# Variants of a minibinder against a Helicobacter CZB domain-containing protein

The target is a CZB domain-containing protein from Helicobacter.

Target sequence: MGLVKLDHLLFKTNGYRAIFNEDLEAKFVGHHDCRLGKWYDSGNGKQFFSMLPSYAKLEPFHKEVHDNIVAAHEILKQHGNTRDCLDQIYDYFKKAEEASDGVVLCLDNLVQEKLSSLS

Starting binder sequence: NSAYNRIMKVLAKIEDELHDALIKSYKENGGKVDFEKIYKYLKKILDEMIKDFSEKSKKKARKIFNEIMDNLMK

Here is the predicted structure of the unmutated complex.
């Protein structure tokens, strides 16, 4: 669980780095292809947590994080520089941060639901 | 018994602050980000938020924070 939270934070930081260095060639994996996505689709997440109420709620938030970071980068590629699209990038990053709060909440809820299921 | 979860909550808050700090720095510095100033600002916030953590947890939080900031500043 902890490694997937760290990878989640690093994915957002990779997005910030690409934007503020104007790295038009940066690549971003989809939400199914990161470590959290693999954990969810076919890994320990699916095996040990998929029966819990918060599990299904996690995936939409996780997808929103990836989609908004990718969208911010696509806007940068369209403009060629950050200055000309900063307001749009800010809006996408804001949405990604809000979705990220949802991811963290769902992961915390899964831990509590799992503990309750073992009592 | 979830000291790691406390650390990750702190770091998630730090990353929210990072987002706002990046935009502000970019606007204030004519389209360039002053990463060193942001690092010092966020480190101060981190140290405040973890001041009551065990020394082991503080060390771990700082290590992860530095990993995040190093990743950003590459």
């Amino acid at each position: 669980m902890g490694l997937v939270k760290l990878d989640h934070l690093l994915f957002k930081t990779n997005g910030y780095r690409a934007i503020f260095n104007e790295d038009l060639e940066a690549k971003f994996v989809g939400h199914h292809d990161c470590r959290l996505g693999k954990w969810y689709d076919s890994g320990n997440g699916k095996q040990f947590f998929s029966m819990l109420p918060s599990y299904a709620k996690l995936e939409p938030f996780h997808k929103e994080v990836h989609d908004n970071i990718v969208a911010a980068h696509e806007i940068l590629k369209q403009h060629g520089n950050t200055r000309d699209c900063l307001d749009q990038i800010y809006d996408y990053f804001k949405k990604a941060e809000e979705a990220s709060d949802g991811v963290v909440l769902c992961l915390d809820n899964l831990v509590q639901e799992k503990l309750s299921s073992l009592s | 018994n979830s000291a790691y979860n406390r650390i990750m909550k702190v770091l998630a808050k730090i990353e929210d602050e990072l987002h706002d700090a990046l935009i502000k720095s970019y606007k204030e510095n004519g389209g360039k980000v002053d990463f060193e100033k942001i690092y010092k600002y966020l480190k101060k916030i981190l140290d405040e938020m973890i001041k009551d953590f065990s020394e082991k947890s503080k060390k771990k939080a700082r290590k992860i924070f530095n990993e995040i900031m190093d990743n950003l500043m590459k």

All structures and binding changes described here come from computation, not from measurement.

## Y26M

Y26M is predicted to strongly destabilize the complex relative to the starting binder, which remains the parent sequence. Binder Y26, in helix 1, lies against target F20, T82, R83 and L86 and hydrogen bonds to the R83 backbone. The mutant cannot be placed reliably on the target, so its contacts are unknown. A thin, flexible methionine probably cannot replace the broad surface of an aromatic ring.

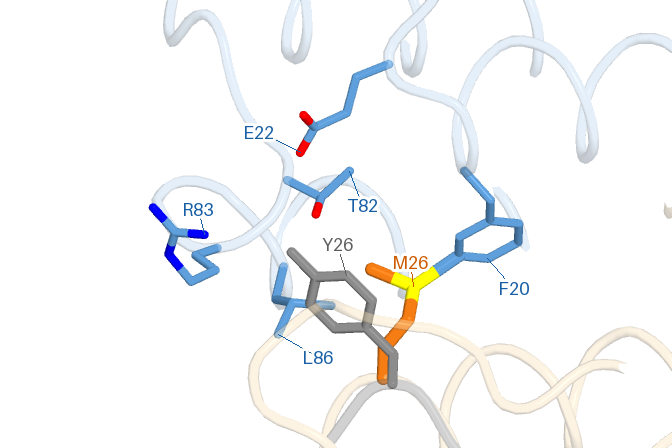
Y26M near target F20, T82, R83 and L86, with the old side chain in gray, the new one in orange and target residues in blue. Here and below, any dashes link polar atoms that lie close in one sampled model; some don't hold up in repeat predictions, and the text doesn't count them.

## D16A/N71E

Computed binding goes up with D16A/N71E, and this mutant becomes the parent sequence. In helix 1, alanine removes a negative charge that sits near target E97 and D101. In helix 3, glutamate keeps the asparagine's hydrogen bond to target N14 and forms a salt bridge with target R17, which binder K74 now also touches. Both edits plausibly improve charge matching, but neither is tested alone.

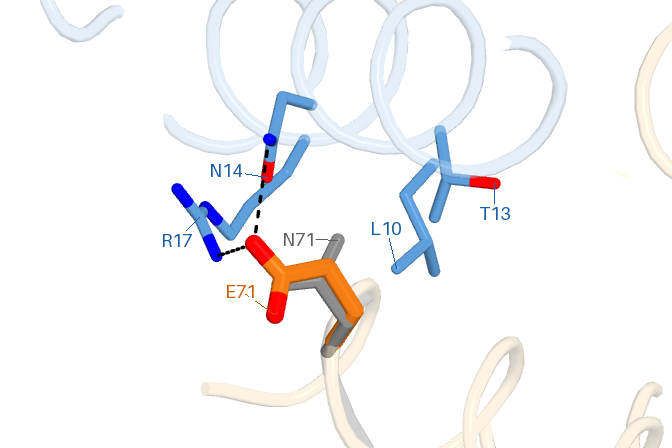
N71E beside target L10, T13, N14 and R17.

## E15Q

E15Q leaves computed binding essentially unchanged and is not carried forward. Binder E15, in helix 1, forms a salt bridge with target K12 but also lies near the acidic target E97. Glutamine hydrogen bonds to K12 instead, keeps the bond to target T13 and adds one to the backbone of target L9. The lost attraction may be offset by these bonds and by reduced repulsion.

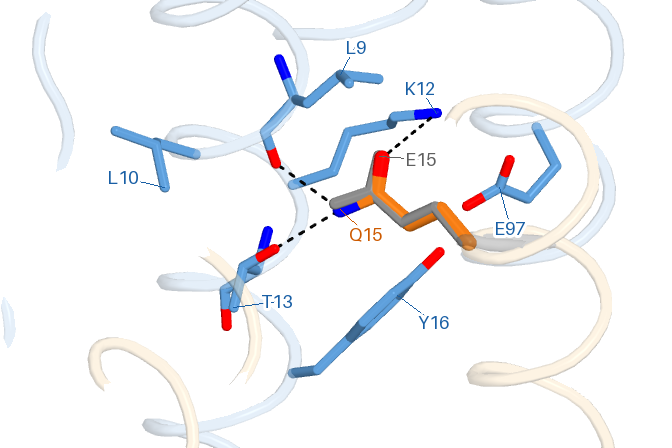
E15Q among target L9, K12, T13 and E97.

## E28K/L72V

The E28K/L72V mutant is a far poorer predicted binder, and both edits are dropped. Binder L72, in helix 3, rests against target T13, Y16 and R17, whereas binder E28, in helix 1, has no consistent partner on the target. No dependable bound arrangement emerges for the mutant. The shorter reach of valine is the likelier cause, although an effect of the charge reversal cannot be excluded.

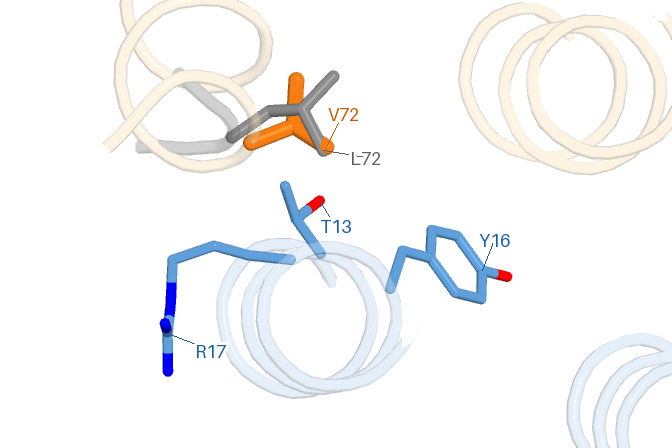
L72V with target T13, Y16 and R17.

## L72Y

With L72Y, computed binding goes down, so leucine stays. Tyrosine hydrogen bonds to target T13 and reaches target F20, but gives up the leucine's contacts with target Y16 and R17. The binder also moves: its H19 meets target L9 and K12, while its Y4 and M8 leave target G2 and K5, respectively. The ring may be too bulky for the space that leucine occupies.

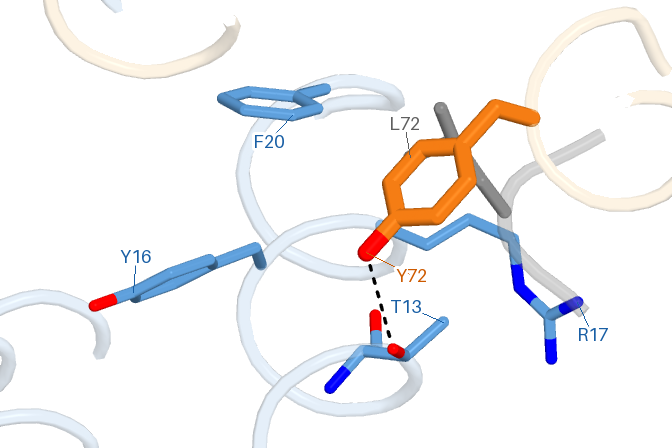
L72Y alongside target T13, Y16, R17 and F20.

## I64G

I64G is predicted to be tolerated, with no clear gain, and is not retained. Binder I64, in helix 3, only grazes target L6, and glycine makes no lasting contact. Binder E71 loses its hydrogen bond to target N14, and binder L72 its contact with target Y16, at little apparent cost. Position 64 seems peripheral to the interface, though glycine is generally unfavorable within a helix.

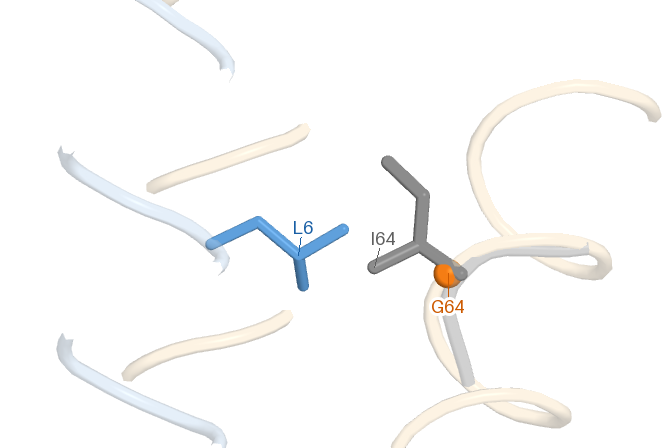
I64G next to target L6.

## I23L/K27W

I23L/K27W is predicted to destabilize the complex, and the parent sequence stands. In helix 1, binder I23 contacts target F20, L86 and Y90, and binder K27 also leans on L86. Leucine keeps only the Y90 contact, and tryptophan finds no stable partner. Binder Y26 and L72 also lose touch with target R83 and Y16, respectively. Poorer coverage of this hydrophobic patch probably explains the decline, which cannot be assigned to either edit alone.

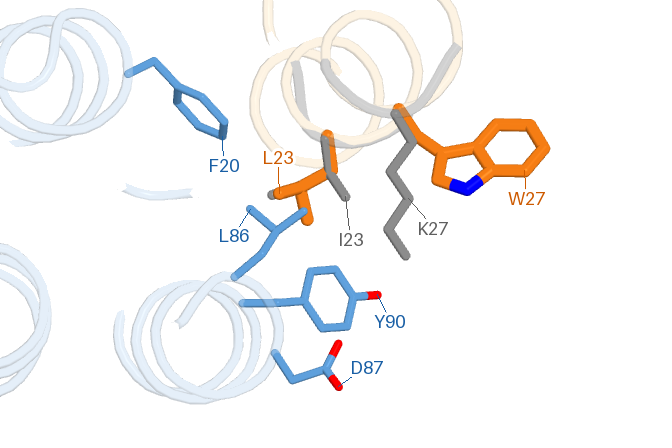
I23L/K27W facing target F20, L86, D87 and Y90.

## L72N

L72N is predicted to be severely damaging and is set aside. The mutant's position on the target is too uncertain for contacts to be assigned. Asparagine is shorter and much more polar than leucine, and presumably a poor match for the nonpolar parts of target T13, Y16 and R17. Together with the tyrosine and valine mutants, this suggests that both size and hydrophobicity matter here.

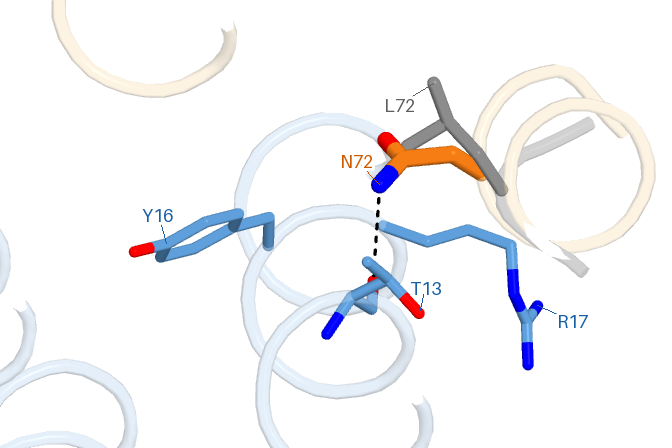
L72N beside target T13, Y16 and R17.

## M8Y

Computed binding holds roughly level with M8Y, and the parent sequence keeps methionine. Binder M8, early in helix 1, touches target K5, L6 and L9. Tyrosine trades L6 for target V104 and L107, and binder Y4 gains a contact with target K5. The site evidently has room for a ring, but the wider reach brings no predicted benefit.

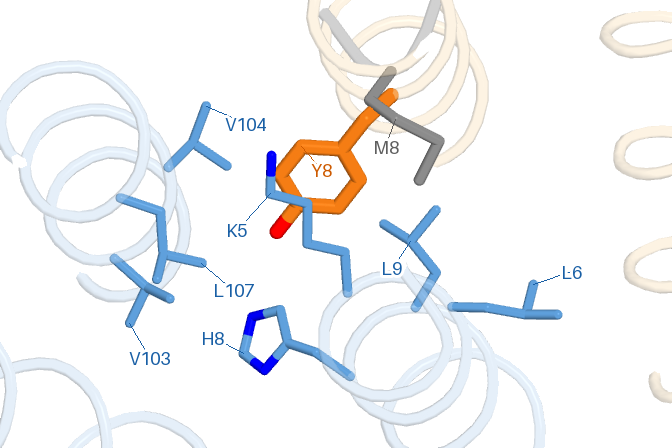
M8Y among target K5, L6, L9, V104 and L107.

## N5D/Y26W

The N5D/Y26W mutant is about as good a predicted binder as the parent sequence and is not adopted. In helix 1, aspartate loses the hydrogen bond from binder N5 to target K5 and forms no salt bridge in its place. Tryptophan keeps target F20, T82 and L86, and exchanges target R83 for I89, Y90 and F93. The binder settles differently, bringing its H19 to target L9 and K12 while its Y4 and M8 part from target G2 and K5. These gains and losses may cancel.

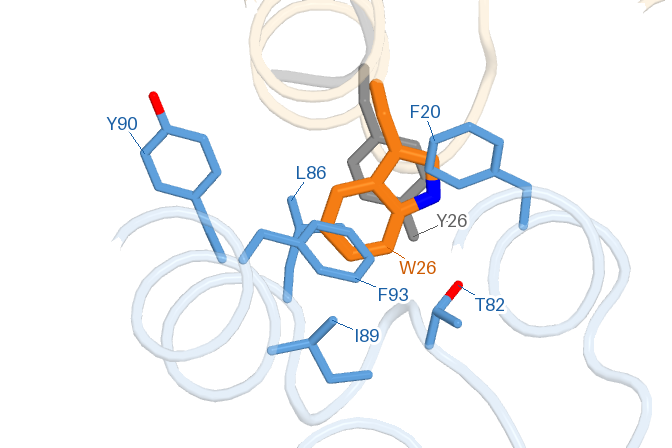
Y26W with target F20, L86, I89, Y90 and F93, the old binder superimposed on the new pose.

## L18R/K27L

L18R/K27L has little net effect on computed binding, and neither edit is kept. In helix 1, arginine preserves the contact of binder L18 with target Y16 and hydrogen bonds to target T13, but brings positive charge near target K12. Binder H19 gains a hydrogen bond to Y16, while binder E15 and E71 lose theirs to target T13 and N14. Leucine at position 27 touches target L86 as lysine does. Overall, the polar contacts appear mainly to be redistributed.

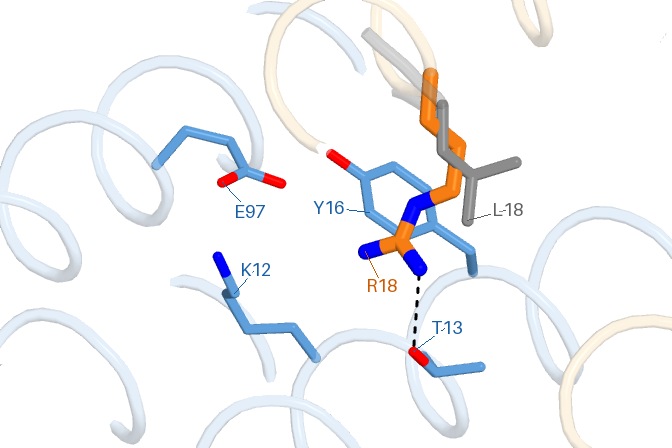
L18R near target K12, T13, Y16 and E97.

## Y26W

On its own, Y26W is predicted to be neutral, leaving the parent sequence in place. Tryptophan again gives up the tyrosine's hydrogen bond to target R83 and reaches target I89, Y90 and F93, with the same repositioning as in N5D/Y26W. N5D therefore seems to contribute little to that pair. The contrast with methionine suggests that a large aromatic surface matters more here than the hydrogen bond.

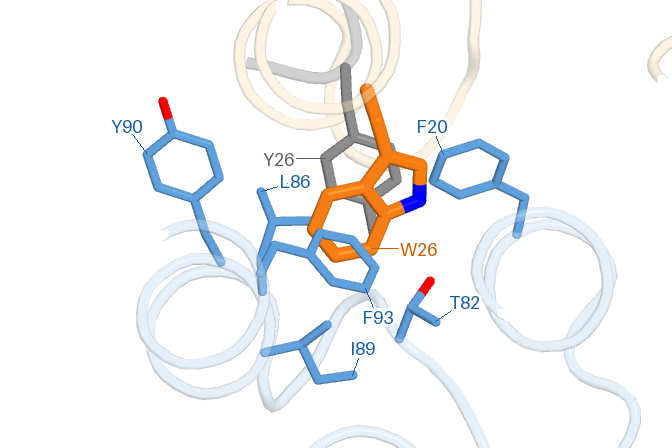
Y26W against target F20, T82, L86, I89, Y90 and F93, with the old binder overlaid on the new pose.

## Y4M

Y4M makes no appreciable difference to computed binding and is not carried forward. Binder Y4, near the start of helix 1, touches target G2 and hydrogen bonds to its backbone, whereas methionine has no persistent contact. This interaction at the edge of the interface appears dispensable.

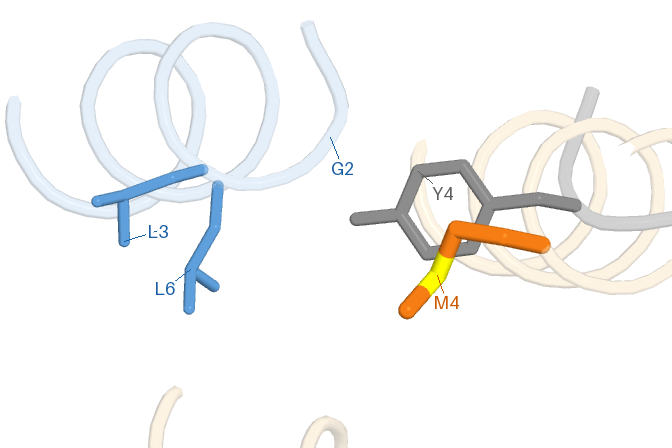
Y4M next to target G2, L3 and L6.

## H19L

H19L is predicted to stabilize the complex greatly and joins D16A/N71E in the parent sequence. Binder H19, midway along helix 1, sits against target Y16, Y90 and F93. Leucine keeps these neighbors and adds target K94, while binder D20 gains a hydrogen bond to Y90. The contacts change only modestly, so the gain may come from placing a nonpolar side chain in an aromatic pocket where histidine's polar ring is costly to bury.

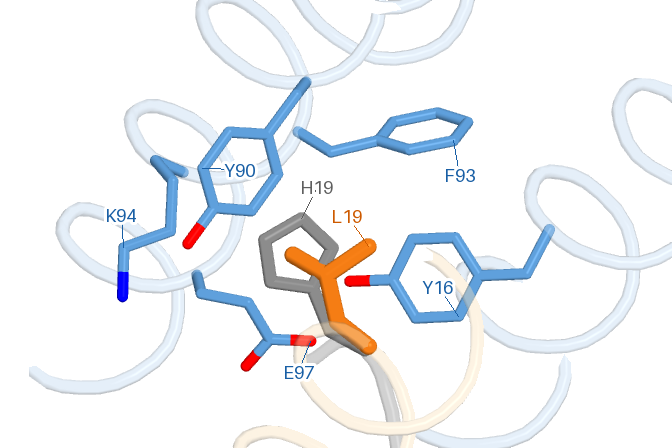
H19L among target Y16, Y90, F93, K94 and E97.

## L19E

Computed binding drops sharply with L19E, and leucine is retained. Glutamate forms a salt bridge with target K94, but loses target Y90 and approaches the negative charge of target E97. New contacts from binder E15 and L18 to target Y16 do not compensate. As with histidine, polarity seems unfavorable among these aromatic rings, even with a salt bridge available.

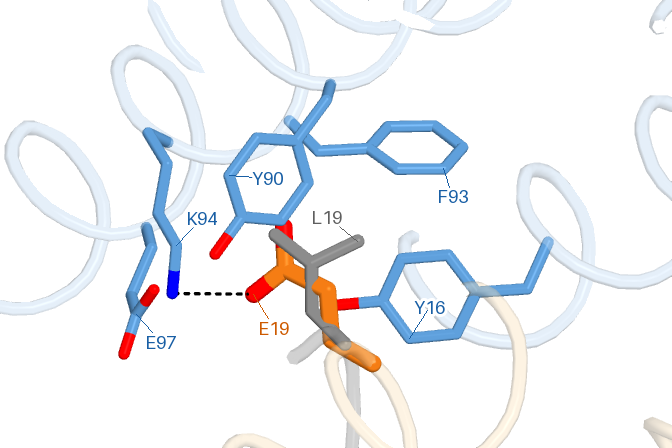
L19E with target Y16, Y90, F93, K94 and E97.

## L22M

L22M yields a poorer predicted binder and is discarded. At this helix 1 position, both leucine and methionine contact target Y16 and F20, so the direct contacts do not explain the result. Elsewhere, binder L19 loses target K94 and binder K74 loses target R17, which may reflect a subtly altered fit.

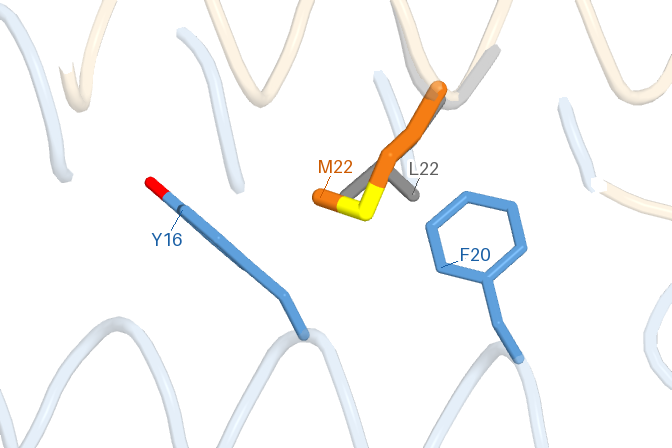
L22M against target Y16 and F20.

## K9R/E67I

K9R/E67I is predicted to be advantageous, and both edits enter the parent sequence. In helix 1, arginine maintains the lysine's salt bridge with target D108, which binder N5 now also touches. In helix 3, binder E67 only brushes target L6 and L10, whereas isoleucine rests against L10. A better hydrophobic match is a plausible explanation, but the two edits are not tested separately.

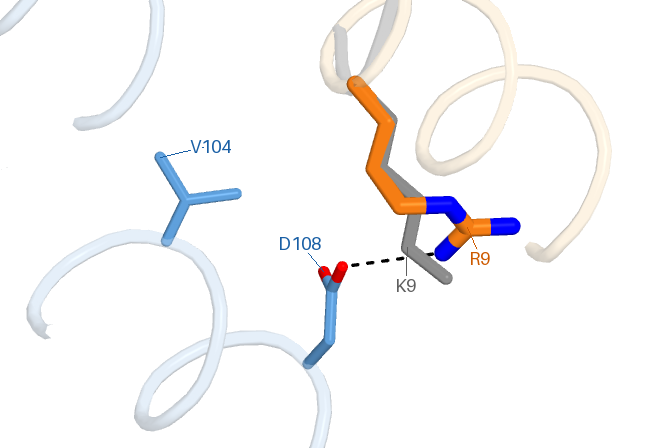
K9R beside target V104 and D108.

## K9R/D16A/H19L/E67I/N71E

The best design in the series carries K9R/D16A/H19L/E67I/N71E. It is a far better predicted binder than the starting sequence, and its interface is modelled with confidence.

Final binder sequence: NSAYNRIMRVLAKIEAELLDALIKSYKENGGKVDFEKIYKYLKKILDEMIKDFSEKSKKKARKIFNIIMDELMK

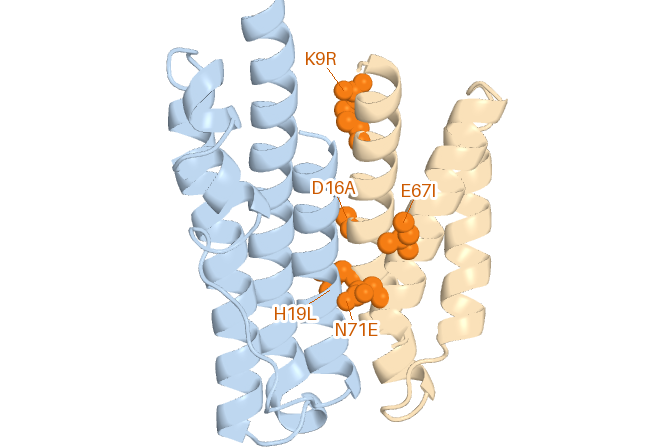
The final complex, with the target in pale blue, the binder in pale orange and side chains that differ from the start as orange spheres.

The predictions favor a hydrophobic face on binder helix 1 covering target Y16, F20, L86, Y90 and F93. Its key residues are leucine at binder positions 19 and 22, a large aromatic residue at 26 and probably isoleucine at 23. On helix 3, leucine at 72 fits against target T13 and R17 better than any replacement tried.

Around this core, the favored design matches the local chemistry: binder R9 pairs with target D108, binder E71 with target R17 and binder I67 with target L10, while binder A16 avoids placing an acid near target E97 and D101. Each of these preferences rests on paired edits. Binder positions 4, 5, 8, 15, 18 and 64 accept the substitutions tried without predicted gain.

The predictions argue against polar or acidic side chains at binder position 19, methionine at 22 or 26, and shorter, polar or much bulkier residues at 72. At these core positions, they favor a close hydrophobic fit over an added hydrogen bond or salt bridge.